# Editing a nanobody against the effector binding domain of a Microbacteriaceae transcription activator

Target, the effector binding domain of a bacterial transcription activator: MRQISYRRVEPVTVYAARIDAPGPGPDNVGPAIATVMPAFNEALIDAGRPLLEPGIFWYEPHDDSPELTVHVSFRAEDPPVPGDGYEVVTLPAVDTMAVLVHAGDMTGIGDSWGRLMEGVAADGYRIVGPCREVYLEAGDPEPGPDWVTELQAPVERG

Starting nanobody, numbered sequentially along its chain: QVQLQESGGGLVQAGGSLRLSCAASGTIGNIDAMGWYRQAPGKEREFVAAINGYGLIKYADSVKGRFTISRDNAKNTVYLQMNSLKPEDTAVYYCAVKEVDTTTGERYDYWGQGTQVTVSS

Predicted structure:
């Protein structure tokens, strides 16, 4: 039974920060996130911005290198409030988003991405834009702190 | 075998502030998420705040804007700054951590013994 679903995703406005990573994979992306997130969190808190769910990371590959831009974000208030240390960004609507739920922590998220990429290809789709990680709750909290992550890839036929 | 050392609880008047801390030691794997839960007499334990290894933060609605969670990854310590305290915040506050075995991906929950926070009106 496949765990991949396909749905429309509406636009969302976020407070965001970004940093370049030297390449994909946890050894490159993890240290980049660890560098940008503390300052980003502090900037939002100091500006008096609520940290609204969901948190959303998205990834932009560079054209002629293994580098990618890693974006970290929290949902913005409506209307958003500009400030120092973060950007206001509206992520676009996506007509067909391939979605796979990764339960648990960040360990194993690479395997979940692999399953998503293989599944969308097997279903006859191609990825057409930046992939997203959306950090959600899975309903009532389990004992102990945790997150549920939606892996999202914008796709088109063919 | 993670050991949790909590501190910072006590008695405070409404409108006051307290800072809780919780240090994790004896870890075998990687500490991922750290957080705070609370339990008032006769009520179920409820989520207060959490921060993961990437620095993503979430708060319960009842504490947003008043409480601030932070962590020091080098010390495996999580903090809860509690401002504008209300009598409804009176509870035993529990530190919780999620440890991940980086080889197997197995996840382990550890809980502190709790620290009493009492907010007088």
């Amino acid at each position: 039974m496949r765990q991949i679903s396909y749905r429309r995703v509406e636009p969302v406005t976020v407070y965001a920060a970004r940093i370049d990573a030297p390449g994909p994979g946890p050894d490159n992306v993890g240290p980049a996130i660890a560098t940008v997130m503390p300052a980003f969190n502090e900037a939002l808190i100091d500006a008096g911005r609520p940290l609204l769910e969901p948190g959303i990371f998205w990834y932009e590959p560079h054209d002629d290198s293994p580098e990618l831009t890693v974006h970290v974000s929290f949902r913005a208030e409506d209307p958003p409030v500009p400030g120092d240390g973060y950007e206001v960004v509206t992520l676009p609507a996506v007509d067909t988003m391939a979605v796979l739920v990764h339960a648990g922590d960040m360990t194993g998220i690479g395997d979940s991405w692999g399953r998503l990429m293989e599944g969308v290809a097997a279903d006859g789709y191609r990825i057409v834009g930046p992939c997203r990680e959306v950090y959600l709750e899975a309903g009532d909290p389990e004992p102990g702190p945790d997150w549920v992550t939606e892996l999202q890839a914008p796709v088109e036929r063919g | 075998q993670v050991q949790l050392q909590e501190s910072g609880g006590g008695l405070v008047q409404a409108g006051g502030s307290l800072r809780l801390s919780c240090a994790a030691s004896g870890t075998i794997g990687n500490i991922d998420a750290m957080g705070w839960y609370r339990q008032a007499p006769g009520k179920e334990r409820e989520f207060v705040a959490a921060i993961n290894g990437y620095g993503l933060i979430k708060y319960a609605d009842s504490v947003k804007g008043r409480f601030t969670i932070s962590r020091d990854n080098a010390k495996n310590t999580v903090y809860l700054q509690m401002n504008s305290l209300k009598p409804e915040d009176t509870a035993v506050y529990y530190c919780a951590v999620k440890e991940v075995d980086t080889t197997t991906g197995e996840r382990y929950d550890y809980w502190g013994q709790g620290t009493q926070v009492t907010v007088s009106s």

All structures and binding changes described here are computed predictions, unconfirmed by measurement.

## CDR1 and the target loop around Trp147

The first mutant is A33T+G105H. In CDR1, Ala33 rests on target Pro145 and Trp147, while Gly105 in CDR3 has no steady partner. Our model estimates that the pair leaves binding about the same. Thr33 touches only Trp147, and His105 grazes target Asp105 and Thr107. The starting design remains the running best.

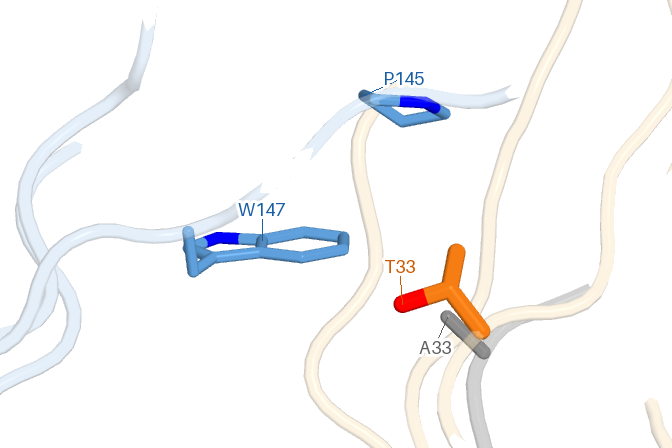
A33T beside target Pro145 and Trp147, with the old side chain gray, the new one orange and target residues blue. The close-ups each come from a single predicted structure, whose polar contacts are dashed; the discussion ignores those that don't recur across predictions.

## CDR2 and the hydrophobic patch around target Phe57

Y54R+L56I+I57P+D109W mainly alters CDR2. Tyr54 contacts target Ile33, Phe57 and Met106; Leu56, target Met37, Phe57, Phe74 and Tyr135; and Ile57, target Asn41 and Leu51. Asp109 in CDR3 meets target Pro143. Should the binder carry these edits, its affinity is expected to rise, and this mutant becomes the running best.

Arg54 keeps tyrosine's partners and adds a salt bridge to target Glu133 and a hydrogen bond to Tyr135. Ile56 retains the aromatic contacts, Pro57 meets Phe74, and Trp109 lies on Pro143. Arginine plausibly suits a nonpolar patch bordered by an acid, although this mutant cannot apportion credit.

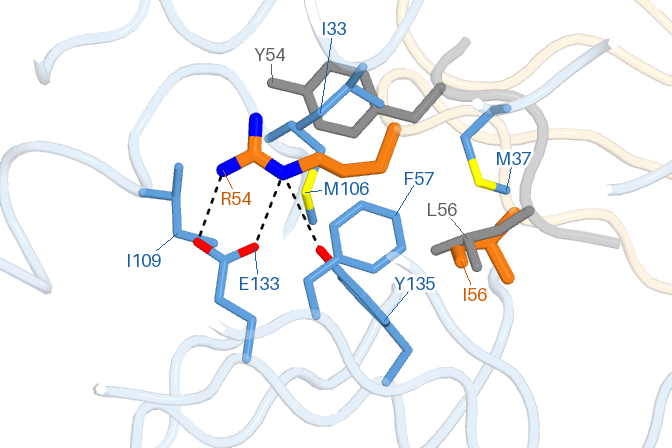
Y54R and L56I among target Ile33, Met37, Phe57, Glu133 and Tyr135.

G35R+I51P+R54L+Y59R replaces that arginine along with Gly35, which has no steady contact, and Ile51 and Tyr59, which brush target Trp147 and Leu51, respectively. For binding, the combination is predicted to be very harmful. No reliable pose emerges, so contacts cannot explain the loss; a strand proline or a crowded Arg35 might disturb the nanobody itself.

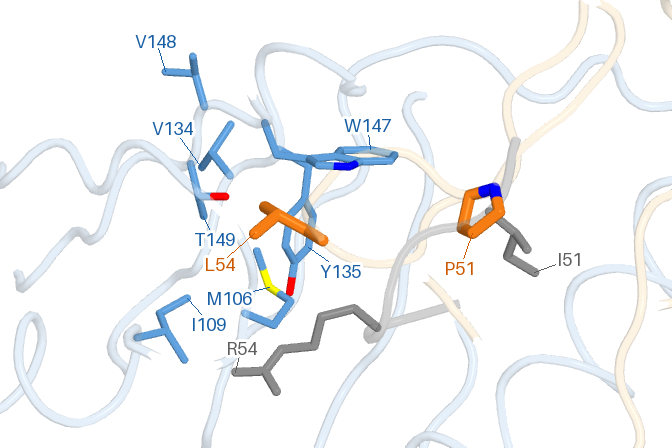
R54L and I51P, laid onto the earlier design's pose, near target Met106, Tyr135 and Trp147.

R54F changes only the residue paired with target Glu133. Compared with the running best, it is predicted to reduce affinity sharply. This mutant also cannot be placed with confidence, but the result suggests that hydrophobic bulk cannot replace arginine.

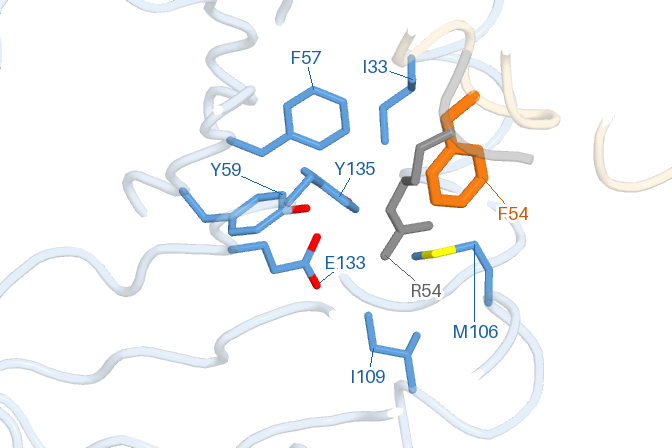
R54F near target Ile33, Phe57, Glu133 and Tyr135.

R54H puts a smaller, polar ring at the same site. Our model estimates that it diminishes binding. His54 contacts target Ile33, Phe57 and Met106 and hydrogen-bonds to Tyr135, but forms no salt bridge, probably because it is shorter and mostly neutral.

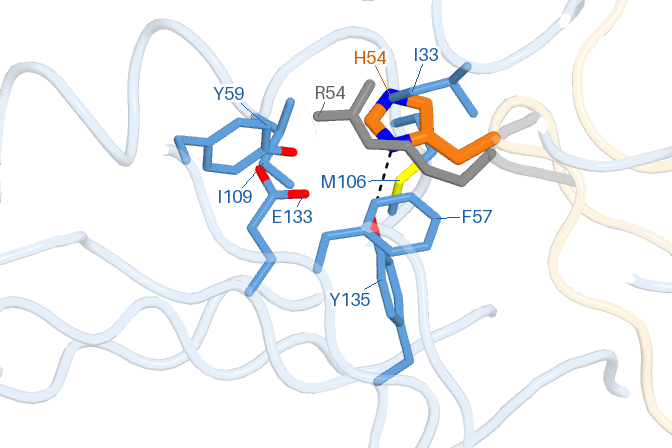
R54H near target Phe57, Met106, Glu133 and Tyr135.

R54Y returns the salt-bridging position to its starting residue. Should the binder carry this edit, its predicted affinity falls. Tyr54 lies against target Ile33, Phe57, Met106 and Tyr135, as arginine does, so the missing charge pair with Glu133 is the likely cost. Arg54 stays.

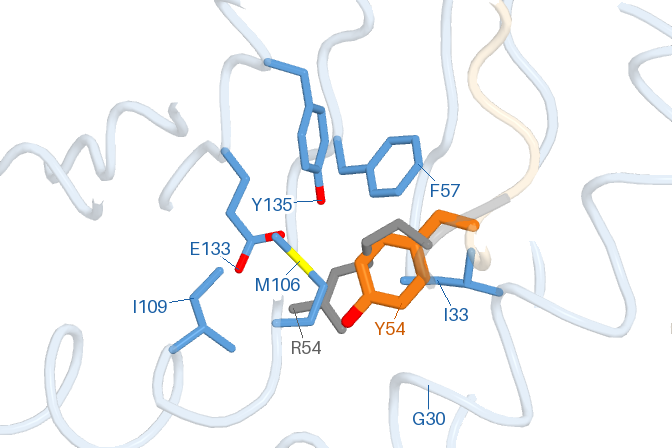
R54Y among target Ile33, Phe57, Met106, Glu133 and Tyr135.

G55M adds a side chain next door, where glycine only skims target Met37 and Asn41. For binding, the edit is predicted to be beneficial, and it is carried forward. Met55 settles against Ala34, Met37 and Pro38 on a target helix, probably burying nonpolar surface that glycine leaves exposed. Binder Tyr37 also gains a hydrogen bond to the backbone of target Gly144.

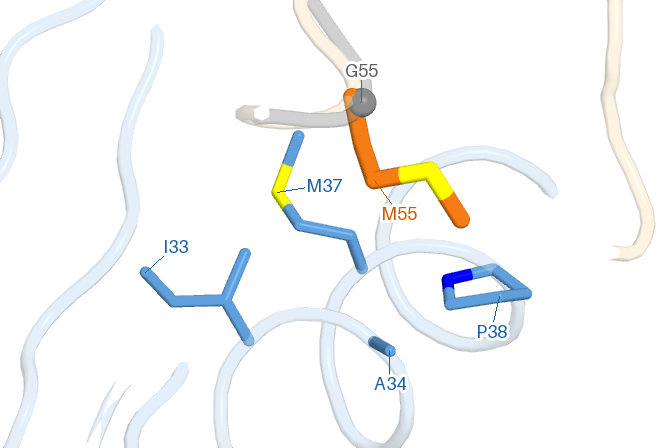
G55M beside target Ile33, Ala34, Met37 and Pro38.

## CDR3 and the target's acidic loops

E99D shortens a CDR3 residue with no lasting target contact. Compared with the running best, it is predicted to preserve affinity, and it is not adopted here. Asp99 likewise finds no partner, which may explain the indifference, although binder Arg107 gains a hydrogen bond to target Thr107.

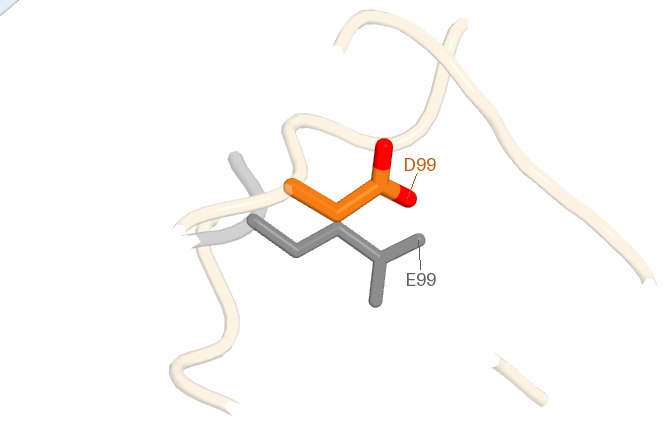
E99D, with no target residue close enough to be drawn.

In A33T+K58R, the outgoing Ala33 lightly touches target Trp147, while Lys58 in CDR2 lies along target Glu137, Pro145 and Trp147. Our model estimates that the pair boosts binding greatly, making it the running best.

Thr33 packs against Trp147 and hydrogen-bonds to it, a bond absent from the first mutant. Arg58 forms salt bridges with target Glu137 and Asp140 and a hydrogen bond to the Ala138 backbone, while framework Arg45 pairs with target Glu142. Either edit could be helping to secure this acidic loop.

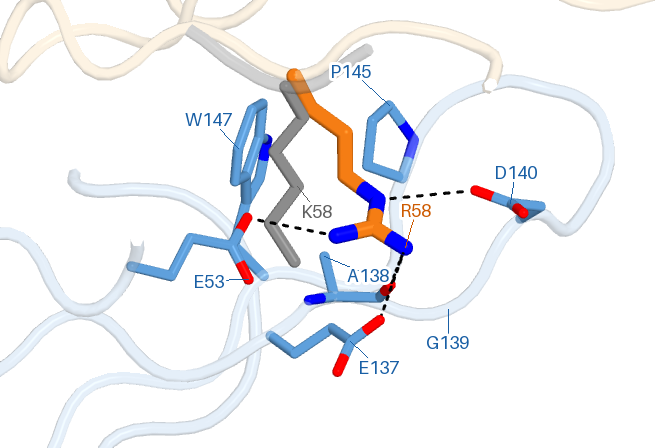
K58R beside target Glu137, Ala138, Asp140 and Trp147.

R58K+K98L+E99D reverts that arginine, shortens the noncontacting Glu99, and replaces Lys98 in CDR3, which forms a salt bridge with target Asp105. With these edits, affinity is expected to rise, and all are carried forward.

Lys58 keeps the bond to the target's Ala138 backbone and lies along Asp140, Pro145 and Trp147, while Leu98 still touches Asp105. The contacts do not readily explain the gain, but the salt bridges from positions 58 and 98 appear dispensable.

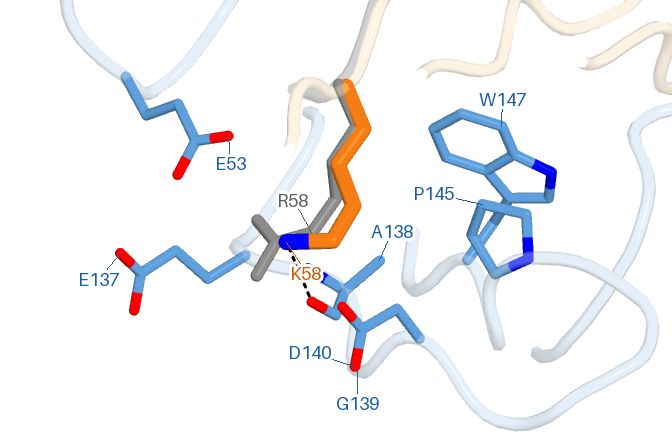
R58K beside target Ala138, Asp140, Pro145 and Trp147.

## The surfaces around target Met106 and Trp147

D32H+I56M+W109F spans all the CDRs. Asp32 hydrogen-bonds to the backbone of target Met106, despite lying near the like-charged Asp105. Ile56 contacts target Phe57, Phe74 and Tyr135, and Trp109 covers target Pro143 and Gly144. For binding, the set is predicted to be strongly harmful.

His32 touches only Asp105, Phe109 loses Gly144, and Met56 keeps the aromatic partners while adding target Gly55. Binder Asn52 also loses Met106. A looser hold on that residue may matter, but no single edit can be blamed.

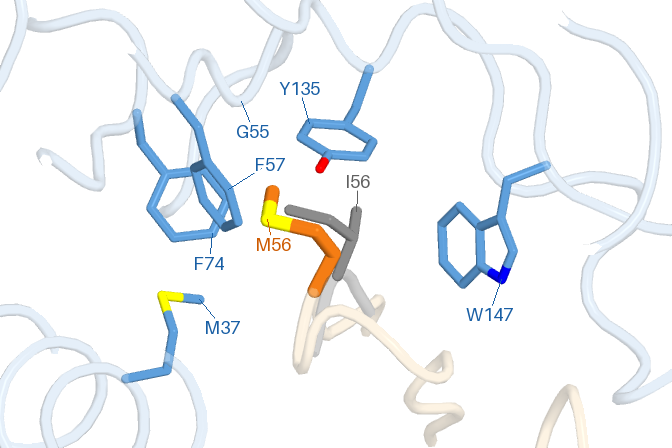
I56M among target Gly55, Phe57, Phe74 and Tyr135.

N52V alters a CDR2 residue that touches both target Met106 and Trp147. Compared with the running best, it is predicted to reduce affinity greatly. Val52 retains only Trp147, and the hydrogen bonds from binder Asp32 and Thr33 disappear. Asparagine seems to support neighboring CDR1 contacts in a way that branched, nonpolar valine cannot.

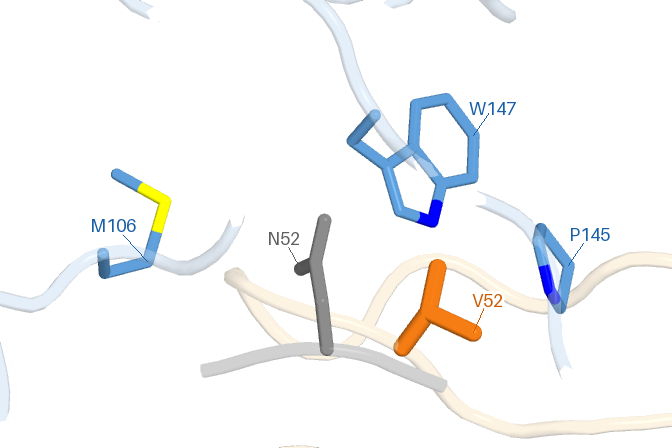
N52V near target Met106, Pro145 and Trp147.

T33A removes the threonine hydrogen-bonded to target Trp147. Our model estimates that this diminishes binding severely. Ala33 makes only glancing contact with the indole. This isolated reversion suggests that threonine's hydroxyl and packing contribute substantially to the earlier gain from A33T+K58R.

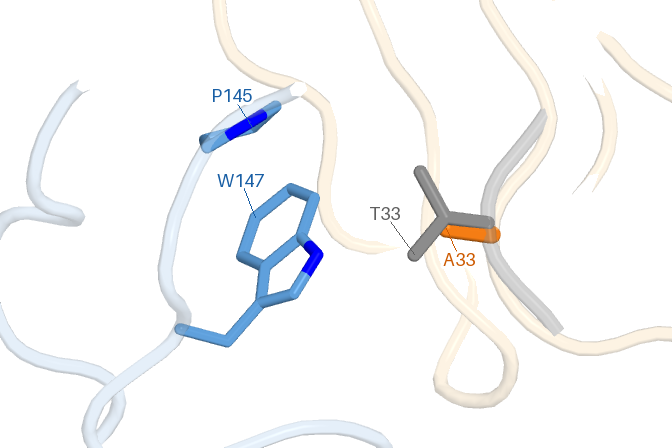
T33A beside target Pro145 and Trp147.

N30D+I56V+L98Y+W109E replaces Asn30 in CDR1, which grazes target Thr107, and Ile56 on the aromatic patch. It also changes Leu98, on target Asp105, and Trp109, on target Pro143 and Gly144. Should the binder carry these edits, its modelled affinity falls.

Asp30 hydrogen-bonds to Thr107, and Tyr98 to the Pro143 backbone, but Val56 loses target Phe74 and Glu109 finds no steady partner. Lost packing, and perhaps added negative charge near an acidic loop, may outweigh the new bonds.

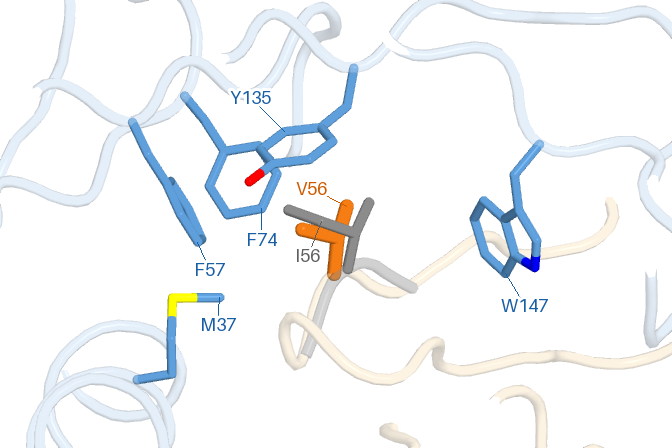
I56V near target Phe57, Phe74 and Tyr135.

T33I+K58R exchanges the residues hydrogen-bonded to target Trp147 and the Ala138 backbone. For binding, the pair is predicted to be highly detrimental. The binder's Ile33 touches Trp147 without a hydrogen bond, whereas Arg58 keeps the backbone bond and pairs with target Glu137. Since an earlier running best accommodates Arg58, the lost hydroxyl is the likelier cause, consistent with T33A.

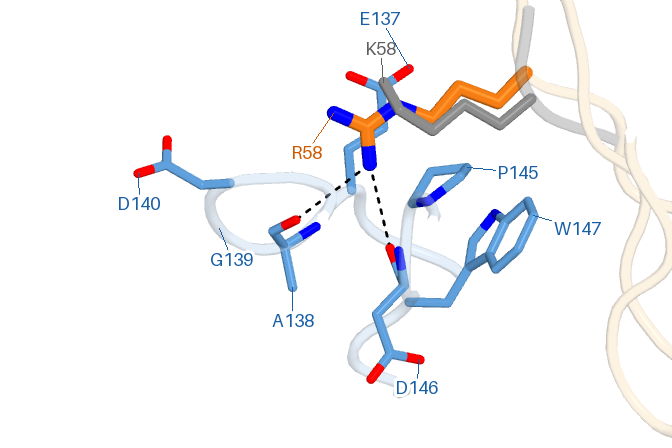
K58R beside target Glu137, Ala138, Asp146 and Trp147.

## Target Glu133 and the CDR3 contacts

In R54D+Y59L+L98K+R107K, the outgoing Arg54 pairs with target Glu133, Tyr59 rests on target Leu51, and Leu98 and Arg107 meet target Asp105, the latter through a salt bridge. Compared with the running best, the mutant is predicted to reduce affinity steeply.

Asp54 hydrogen-bonds to target Tyr135 but sets a negative charge beside Glu133. Leu59 loses contact, while both lysines pair with Asp105. Repulsion at position 54 fits the single edits tried there, though the other changes may contribute.

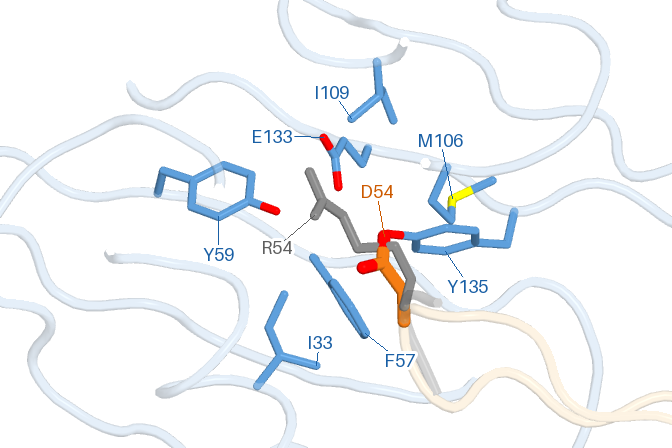
R54D near target Phe57, Met106, Glu133 and Tyr135.

R54Y+W109Y replaces the partner of target Glu133 and the ring covering target Pro143 and Gly144. Our model estimates that the pair diminishes binding greatly. Tyr54 keeps target Ile33, Phe57 and Met106 but loses Glu133 and Tyr135, and Tyr109 retains only Pro143. Reduced loop coverage may compound the missing salt bridge.

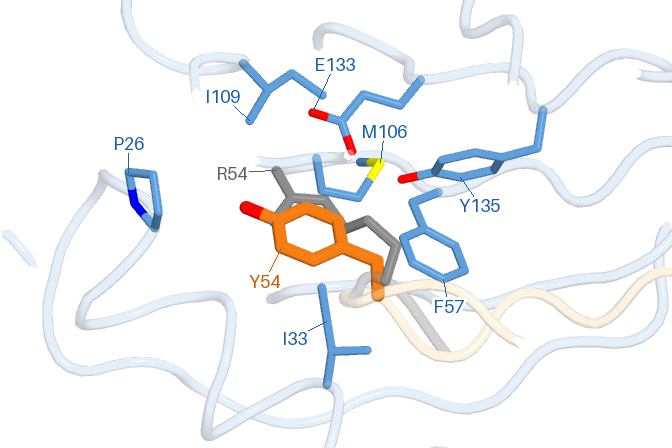
R54Y among target Ile33, Phe57, Met106 and Glu133.

## The assembled interface

The best design overall carries A33T+Y54R+G55M+L56I+I57P+K98L+E99D+D109W. It is predicted to bind far better than the starting nanobody, through a confidently modelled interface.

Its sequence: QVQLQESGGGLVQAGGSLRLSCAASGTIGNIDTMGWYRQAPGKEREFVAAINGRMIPKYADSVKGRFTISRDNAKNTVYLQMNSLKPEDTAVYYCAVLDVDTTTGERYWYWGQGTQVTVSS

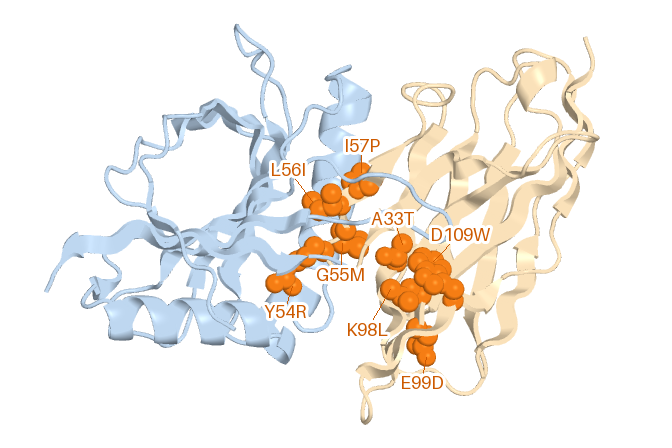
The whole final complex, with the target pale blue, the binder pale orange and side chains that differ from the start as orange spheres.

On the target's hydrophobic patch, the predictions favor a long, positively charged side chain at binder position 54, where arginine both packs and reaches target Glu133. Beside it they favor nonpolar bulk: Met55 against the helix and, less certainly because they are never edited alone, Ile56 and Pro57 against the aromatic residues.

Around target Met106 and Trp147, they favor small polar side chains, namely binder Thr33, Asn52 and probably Asp32. Along the acidic loop, either lysine or arginine at position 58 can bond to the target backbone, and tryptophan at 109 appears useful, although that evidence comes only from combined edits.

The predictions disfavor neutral rings and probably acids at position 54, loss of the hydroxyl at 33, and valine at 52. They also caution against adding salt bridges or hydrogen bonds at the expense of existing packing.